# A minibinder against a Clostridium PRC-barrel domain-containing protein

The starting design was a 66-residue minibinder that lay along an exposed strand of its target, a PRC-barrel domain-containing protein from Clostridium.

Target sequence: MFRVKNFYMKKVFDYKGKKLGVVEDLYIDFYNSSVLALKLSKKIFFNKKNSIKVQNIISIEDDILVKEKDTYNGLLLSDILGLDIINLHGNIIGVIEDIIISKENFELKGIVVSTGILDRLIHGKDILVPKECVLGENCLIHKNDSNISLRALPKRLE

Starting binder: MTKEEKKERFDERIEAAFEESKSTGKKARIIFPADLDDEFGGLEFEITNPDDGEKLKKLIEEFFDL

Modelled complex:
């Protein structure tokens, strides 16, 4: 599994070793909980092919190896990061800090919550399940009053 | 490890956590190792009502693609 921030600024090469750019953003389908494409940095404004559809990704290591560039448009992950998260009681429970993605199938698995509290470094960060959320225009609504909590725990340095 | 073996091991850990919760009266808490990134290496599931064990099992299976 990956946090989305691990994709940002990764170098992208085609199969022949040509550098295509760096990852600038992700195109997502929140309703279907999937990543659809990578958005690359543009070096030239008139080049319309600046995206990598996920089916064209060969491998993801320190760098990303791909088959080809294509055109793509849609919802960008950067447009939803930092949105307020509101529960069914109308309370703000935090903001969208990051998304957890499956490395196997590019599914959205978790929404990492930031509360702005420094104790997150000690106790870990809350994770919401995307299917329990509705993405609105200006916020994320968490629809579930589940008694199950999910948290990302920090790695020990030992 | 196969998906079936991993699922059985996770089921055993879930059952053990509920048995401990029953005996202590504390919330059931389960930690799975997960390589998320350089900062995070574990996932904690905590349940306040042990009657929701089937919901927890389904959530874990979906999260880990089991």
């Amino acid at each position: 599994m990956f946090r989305v921030k691990n994709f940002y600024m990764k170098k992208v090469f085609d199969y022949k070793g040509k550098k295509l750019g760096v990852v600038e953003d992700l195109y997502i389908d929140f309703y279907n909980s999937s990543v659809l494409a990578l958005k690359l940095s543009k070096k030239i404004f008139f080049n319309k092919k600046n995206s990598i559809k996920v089916q064209n990704i060969i491998s993801i290591e320190d760098d990303i190896l791909v088959k080809e560039k294509d055109t793509y448009n849609g919802l960008l992950l950067s447009d939803i990061l930092g949105l307020d998260i509101i529960n069914l009681h109308g309370n703000i429970i935090g903001v969208i800090e990051d998304i957890i993605i499956s490395k196997e199938n590019f599914e959205l698995k978790g929404i990492v919550v930031s509360t702005g509290i420094l104790d997150r470094l000690i106790h870990g960060k809350d994770i919401l399940v995307p299917k329990e959320c509705v993405l609105g225009e200006n916020c994320l609504i968490h629809k579930n009053d589940s008694n199950i909590s999910l948290r990302a725990l920090p790695k020990r340095l030992e | 490890m196969t998906k079936e073996e991993k699922k059985e091991r996770f089921d055993e850990r879930i059952e053990a956590a509920f048995e401990e919760s029953k005996s202590t009266g504390k919330k059931a808490r389960i930690i799975f190792p997960a390589d998320l990134d350089d900062e995070f290496g574990g996932l904690e599931f905590e349940i306040t009502n042990p009657d929701d064990g089937e919901k927890l099992k389904k959530l874990i299976e979906e999260f880990f693609d089991l």

The binder's second strand paired backbone to backbone with target residues Ser149 to Leu153. The acidic loop before it faced target Arg3, Lys5 and Lys155, while the binder's second helix ran from target Asn147 and Ile148 toward Met1 and Lys109.

Each effect reported here rests on a model's assessment of the interface, so structures and outcomes alike were computed, not measured. Each candidate was built from and compared with the template, the best design so far, and its changes were discarded unless noted.

## The second helix, the pairing strand and their link

F64R was predicted to bind far worse. Binder Phe64, at the end of the second helix, had only grazed target Met1. Arginine found no stable partner, and binder Asp65 lost its salt bridge to target Lys109. A positive charge may be unwelcome here, although these contacts hardly explained so large a drop.

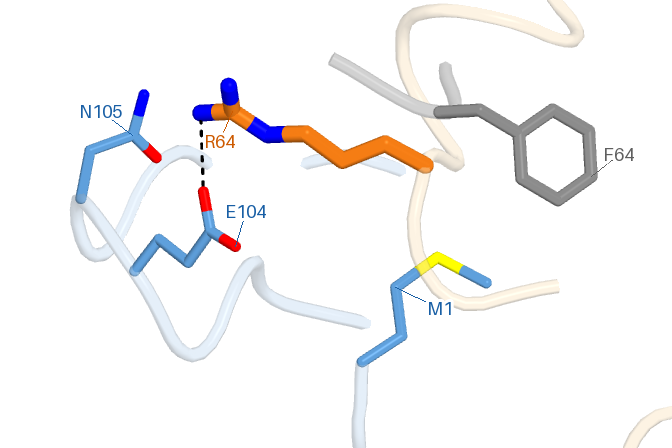
F64R beside target Met1, Glu104 and Asn105, with the old side chain gray, the new one orange and target residues blue. These views use one predicted model apiece and draw its polar contacts as dashes; only those that persist from model to model count as bonds in the text.

D38F/L43F left predicted binding about the same. In the binder's loop, Phe38 reached target Met1, Phe2 and Arg3, while on the strand Phe43 exchanged target Leu150 for Ile127 and Ala152. Binder Leu36 and Asp37 lost contacts, possibly offsetting the new packing.

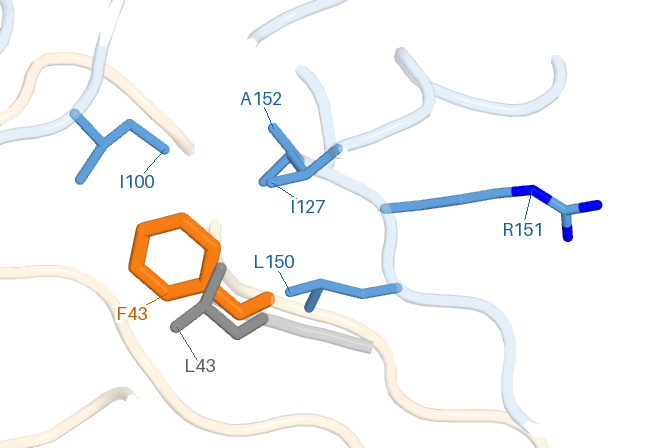
L43F with target Ile100, Ile127, Leu150, Arg151 and Ala152.

L43K was predicted to bind far worse, and the model could not place it reliably. Binder Leu43 had rested on target Leu150, so lysine probably brought a charge into a nonpolar patch, where shedding water is costly.

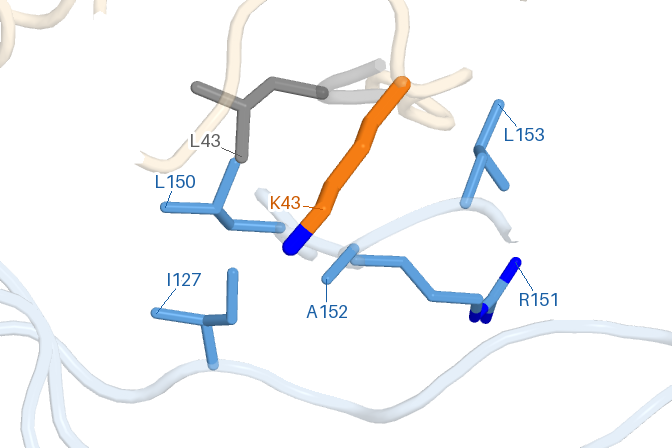
L43K laid onto the earlier design's pose, near target Ile127 and Leu150 to Leu153.

Predicted binding was essentially unchanged by N49S. Binder Asn49, in the link between strand and helix, had only brushed target Asn147, and serine made no lasting contact. Little seemed to depend on this side chain.

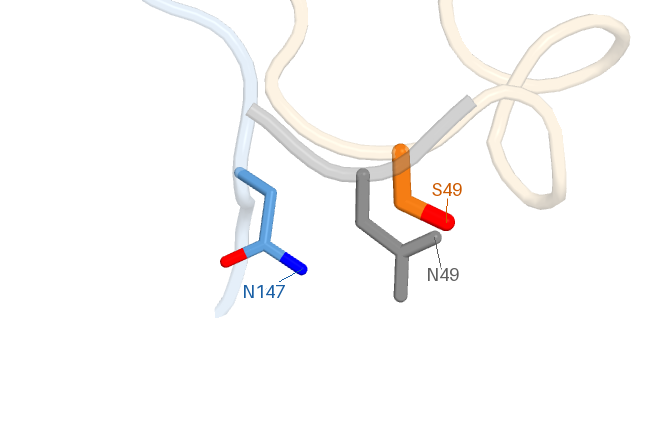
N49S beside target Asn147.

The E62A/D65A candidate was predicted to bind worse. Binder Ala62 kept the backbone hydrogen bond to target Lys109 but lost the salt bridge to Lys131. Ala65 gave up both the hydrogen bond to target Ser102 and the salt bridge to Lys109. These polar contacts probably helped secure the helix end, though neither change was tested alone.

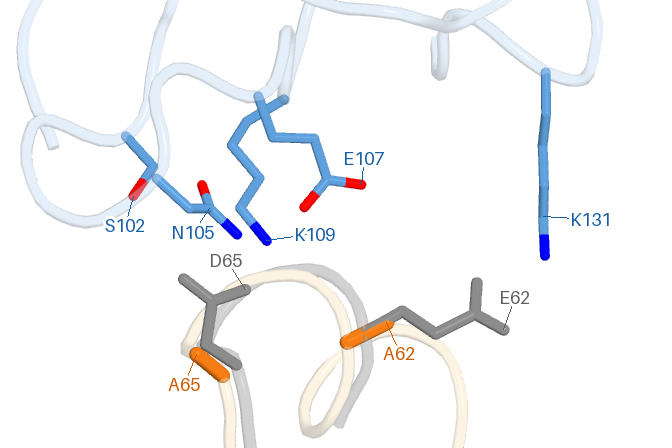
E62A/D65A with target Ser102, Asn105, Glu107, Lys109 and Lys131.

## The acidic loop, the strands and the C-terminal end

F40Y/L43M was predicted to bind about as well as the template. Binder Tyr40 retained the loop's packing on target Lys125 and Ala152 to Pro154, but not Arg3. Met43 kept target Leu150 and added Ile127, Arg151 and Ala152. Like phenylalanine, it seemed an acceptable nonpolar substitute.

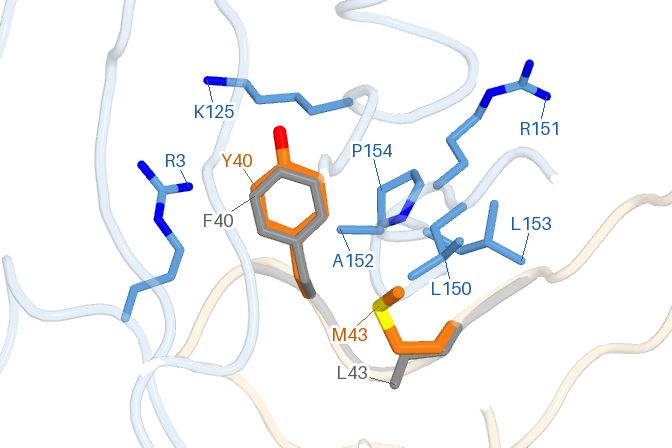
F40Y/L43M with target Arg3, Lys125 and Leu150 to Pro154.

With F40H/I47A, predicted binding again held level. Binder His40 still covered target Lys125, Ala152 and Leu153, losing Arg3 and Pro154. At the strand's end, Ala47 scarcely reached target Ile148, and binder Asp52 lost its hydrogen bond to target Asn147. Neither large side chain appeared essential.

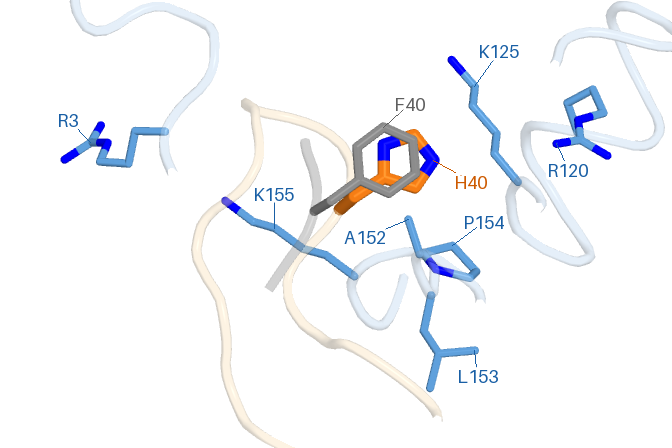
F40H with target Arg3, Arg120, Lys125 and Ala152 to Lys155.

D65N made no appreciable difference to predicted binding. Near the binder's C terminus, asparagine hydrogen-bonded to target Ser102, Glu104 and Lys109. Removing the charge ended both the salt bridge to Lys109 and a like-charge approach to target Glu107, effects that may have cancelled.

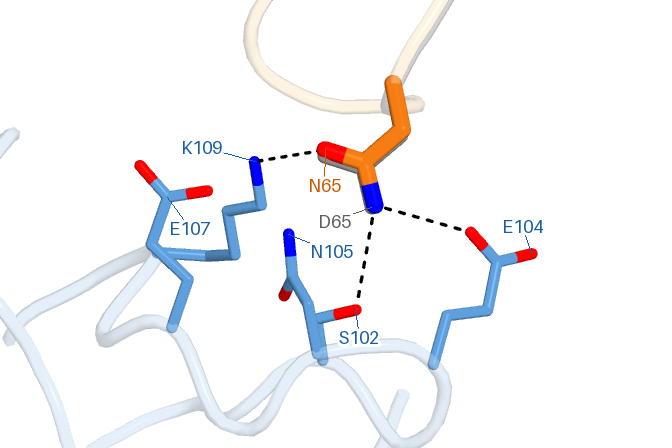
D65N among target Ser102, Glu104, Asn105, Glu107 and Lys109.

I31V/D35E was also predicted to bind much as before. On the binder's first strand, valine still packed against target Leu153. In the loop, Glu35 lost the salt bridge to target Lys155, and its neighbors rearranged their backbone bonds to that residue. A new salt bridge between binder Lys3 and target Glu104 may have compensated.

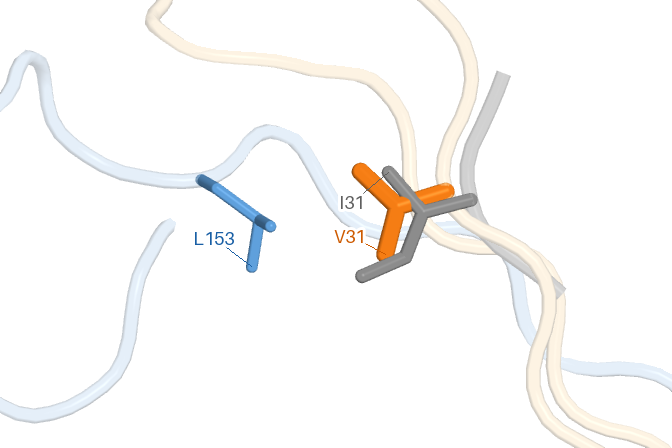
I31V beside target Leu153.

For D65E, the prediction stayed level. The longer acid kept the hydrogen bond to target Ser102, packed against Lys109 without a salt bridge, and lay near the like-charged Glu104. Together with D65N, this suggested that the salt bridge at binder position 65 was dispensable.

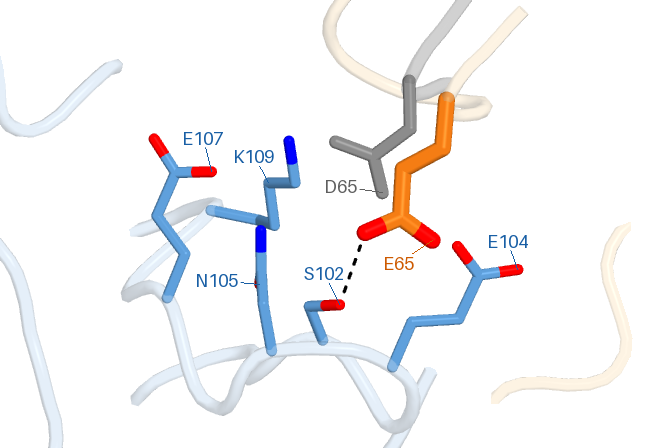
D65E among target Ser102, Glu104, Asn105, Glu107 and Lys109.

L36I/F63I was predicted to bind no better or worse. In the binder's loop, Ile36 kept target Ile100 and added Phe2 and Arg3. In the helix, Ile63 retained target Met1 but lost Lys109 and Leu150, while binder Leu43 and Phe64 settled against Met1. Nonpolar packing was redistributed without evident gain.

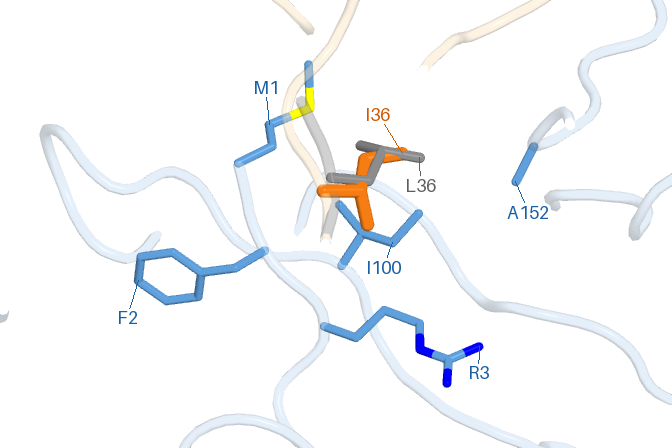
L36I with target Met1, Phe2, Arg3, Ile100 and Ala152.

## The end of the pairing strand and the adjoining helix

T48N/F63I was predicted to bind better and became the template. Binder Asn48, just past the strand, kept the backbone pairing with target Asn147 but lost threonine's additional hydrogen bond. Ile63 again touched only target Met1, joined by binder Leu43 and Phe64, and binder Leu59 now reached target Ile148. The helix may have seated more favorably, but neither change was isolated, and F63I had brought no net gain alongside L36I.

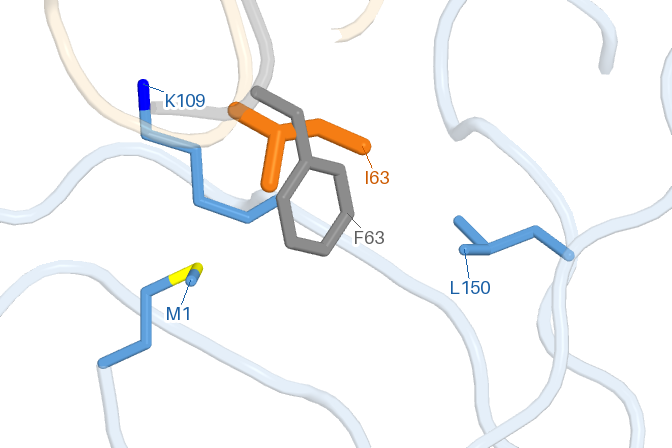
F63I with target Met1, Lys109 and Leu150.

Added to this template, I47T was predicted to bind better still and was carried forward. Threonine, branched like isoleucine but smaller and more polar, still packed on target Ile148. Binder Asp52 gained contact with Ile148 as Leu59 lost it, and the hydrogen bonds from binder Asn48 and Asp52 to target Asn147 disappeared. These shifts did not clearly explain the improvement.

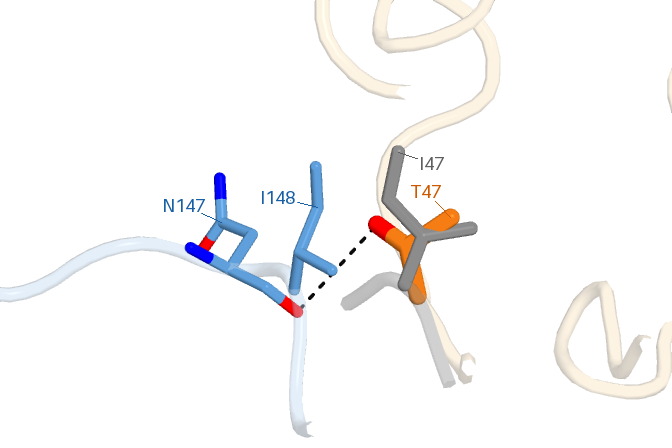
I47T beside target Asn147 and Ile148.

## The pairing strand and the loop before it

Reversing two charges with E44R/E46K gave a candidate predicted to bind worse. In the template, both binder glutamates formed salt bridges with target Arg151. The strand's backbone pairing survived, but both bridges vanished and binder Arg44 lay close to Arg151. Repulsion in place of attraction was the likely cause.

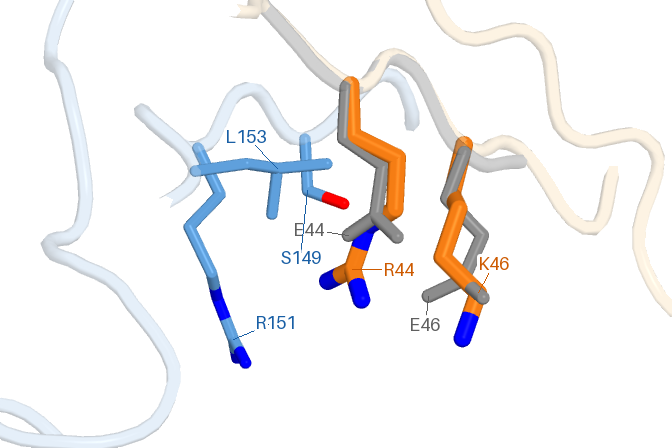
E44R/E46K opposite target Ser149, Arg151 and Leu153.

L36E was likewise predicted to bind worse. Binder Leu36 had by now packed on target Met1, Ile100 and Ala152, with backbone bonds to Arg3 and Asn6. Glutamate kept none of these, making only a backbone bond to target Lys155, and binder Asp35 and Asp37 lost their salt bridges. The charge probably dislodged the loop from a nonpolar site that had also accepted isoleucine.

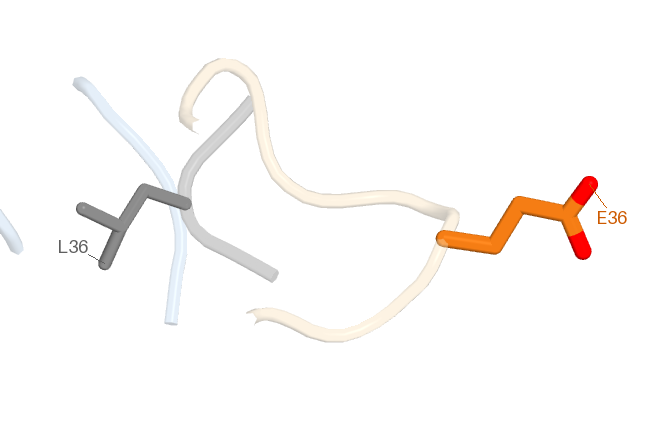
L36E with the old binder laid onto the new pose and no target residue close enough to be drawn.

The model predicted worse binding for E39F/F45M. Binder Phe39 preserved the loop's backbone pairing with target Lys155, and Met45 on the strand still packed against target Leu150. The contacts thus offered no explanation, and the loss could not be assigned to either change.

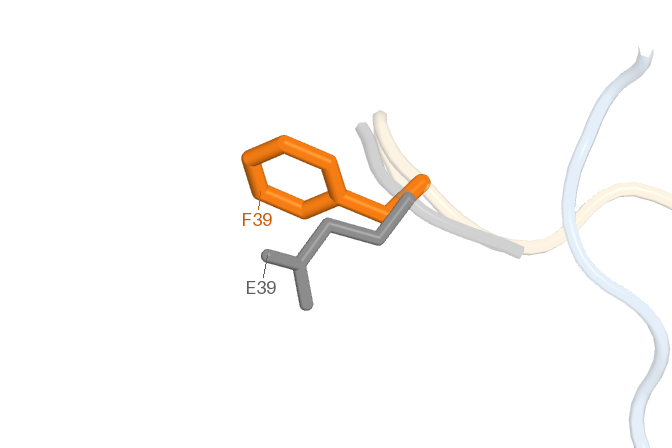
E39F, with no target residue close enough to be drawn.

F40Y on its own left predicted binding about where it was. Binder Tyr40 covered the same target residues as phenylalanine: Lys125, Ala152, Leu153 and Pro154. The added hydroxyl appeared to be accommodated without finding a useful partner.

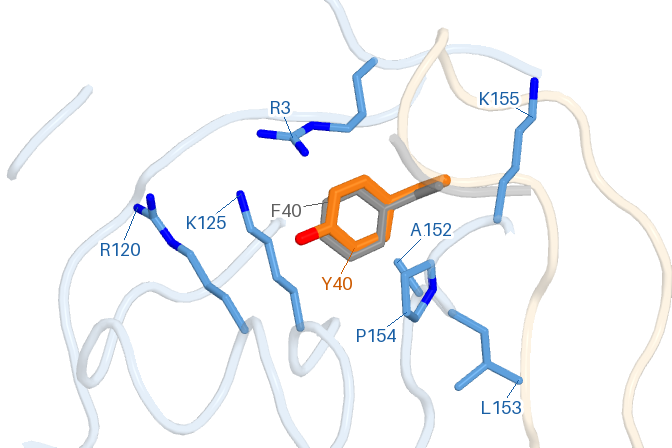
F40Y with target Arg3, Arg120, Lys125 and Ala152 to Lys155.

## The assembled interface

The best design overall carried I47T/T48N/F63I. It was predicted to bind far better than the starting design, with a confidently modelled interface.

Final binder: MTKEEKKERFDERIEAAFEESKSTGKKARIIFPADLDDEFGGLEFETNNPDDGEKLKKLIEEIFDL

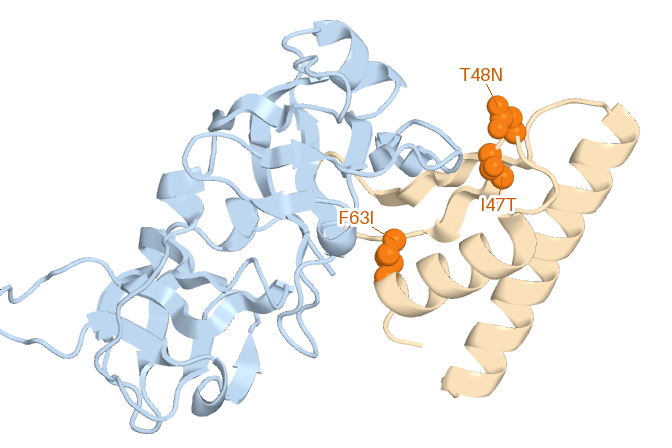
The whole final complex, with the target pale blue, the binder pale orange and side chains that differ from the start as orange spheres.

## What the target asked of a binder

The predictions favored a strand paired with target Ser149 to Leu153 and supported by nonpolar side chains. Binder position 36 took leucine or isoleucine against target Ile100, and position 43 took leucine, methionine or phenylalanine near target Leu150 and Ala152. Position 40 accepted each ring tried against target Lys125, Ala152 and Leu153. Acids at binder positions 44 and 46 complemented target Arg151.

Beyond the strand, the predictions favored binder Thr47 against target Ile148, in a design that also had Asn48, with Ile63 and Phe64 against target Met1. The helix end appeared to need polar contacts, with binder Glu62 facing target Lys131 and aspartate, asparagine or glutamate at position 65 facing target Ser102.

The changes to avoid, on these predictions, were lysine at binder position 43, arginine at 64, glutamate at 36, paired positive charges at 44 and 46, alanines at both 62 and 65, and the combination E39F/F45M.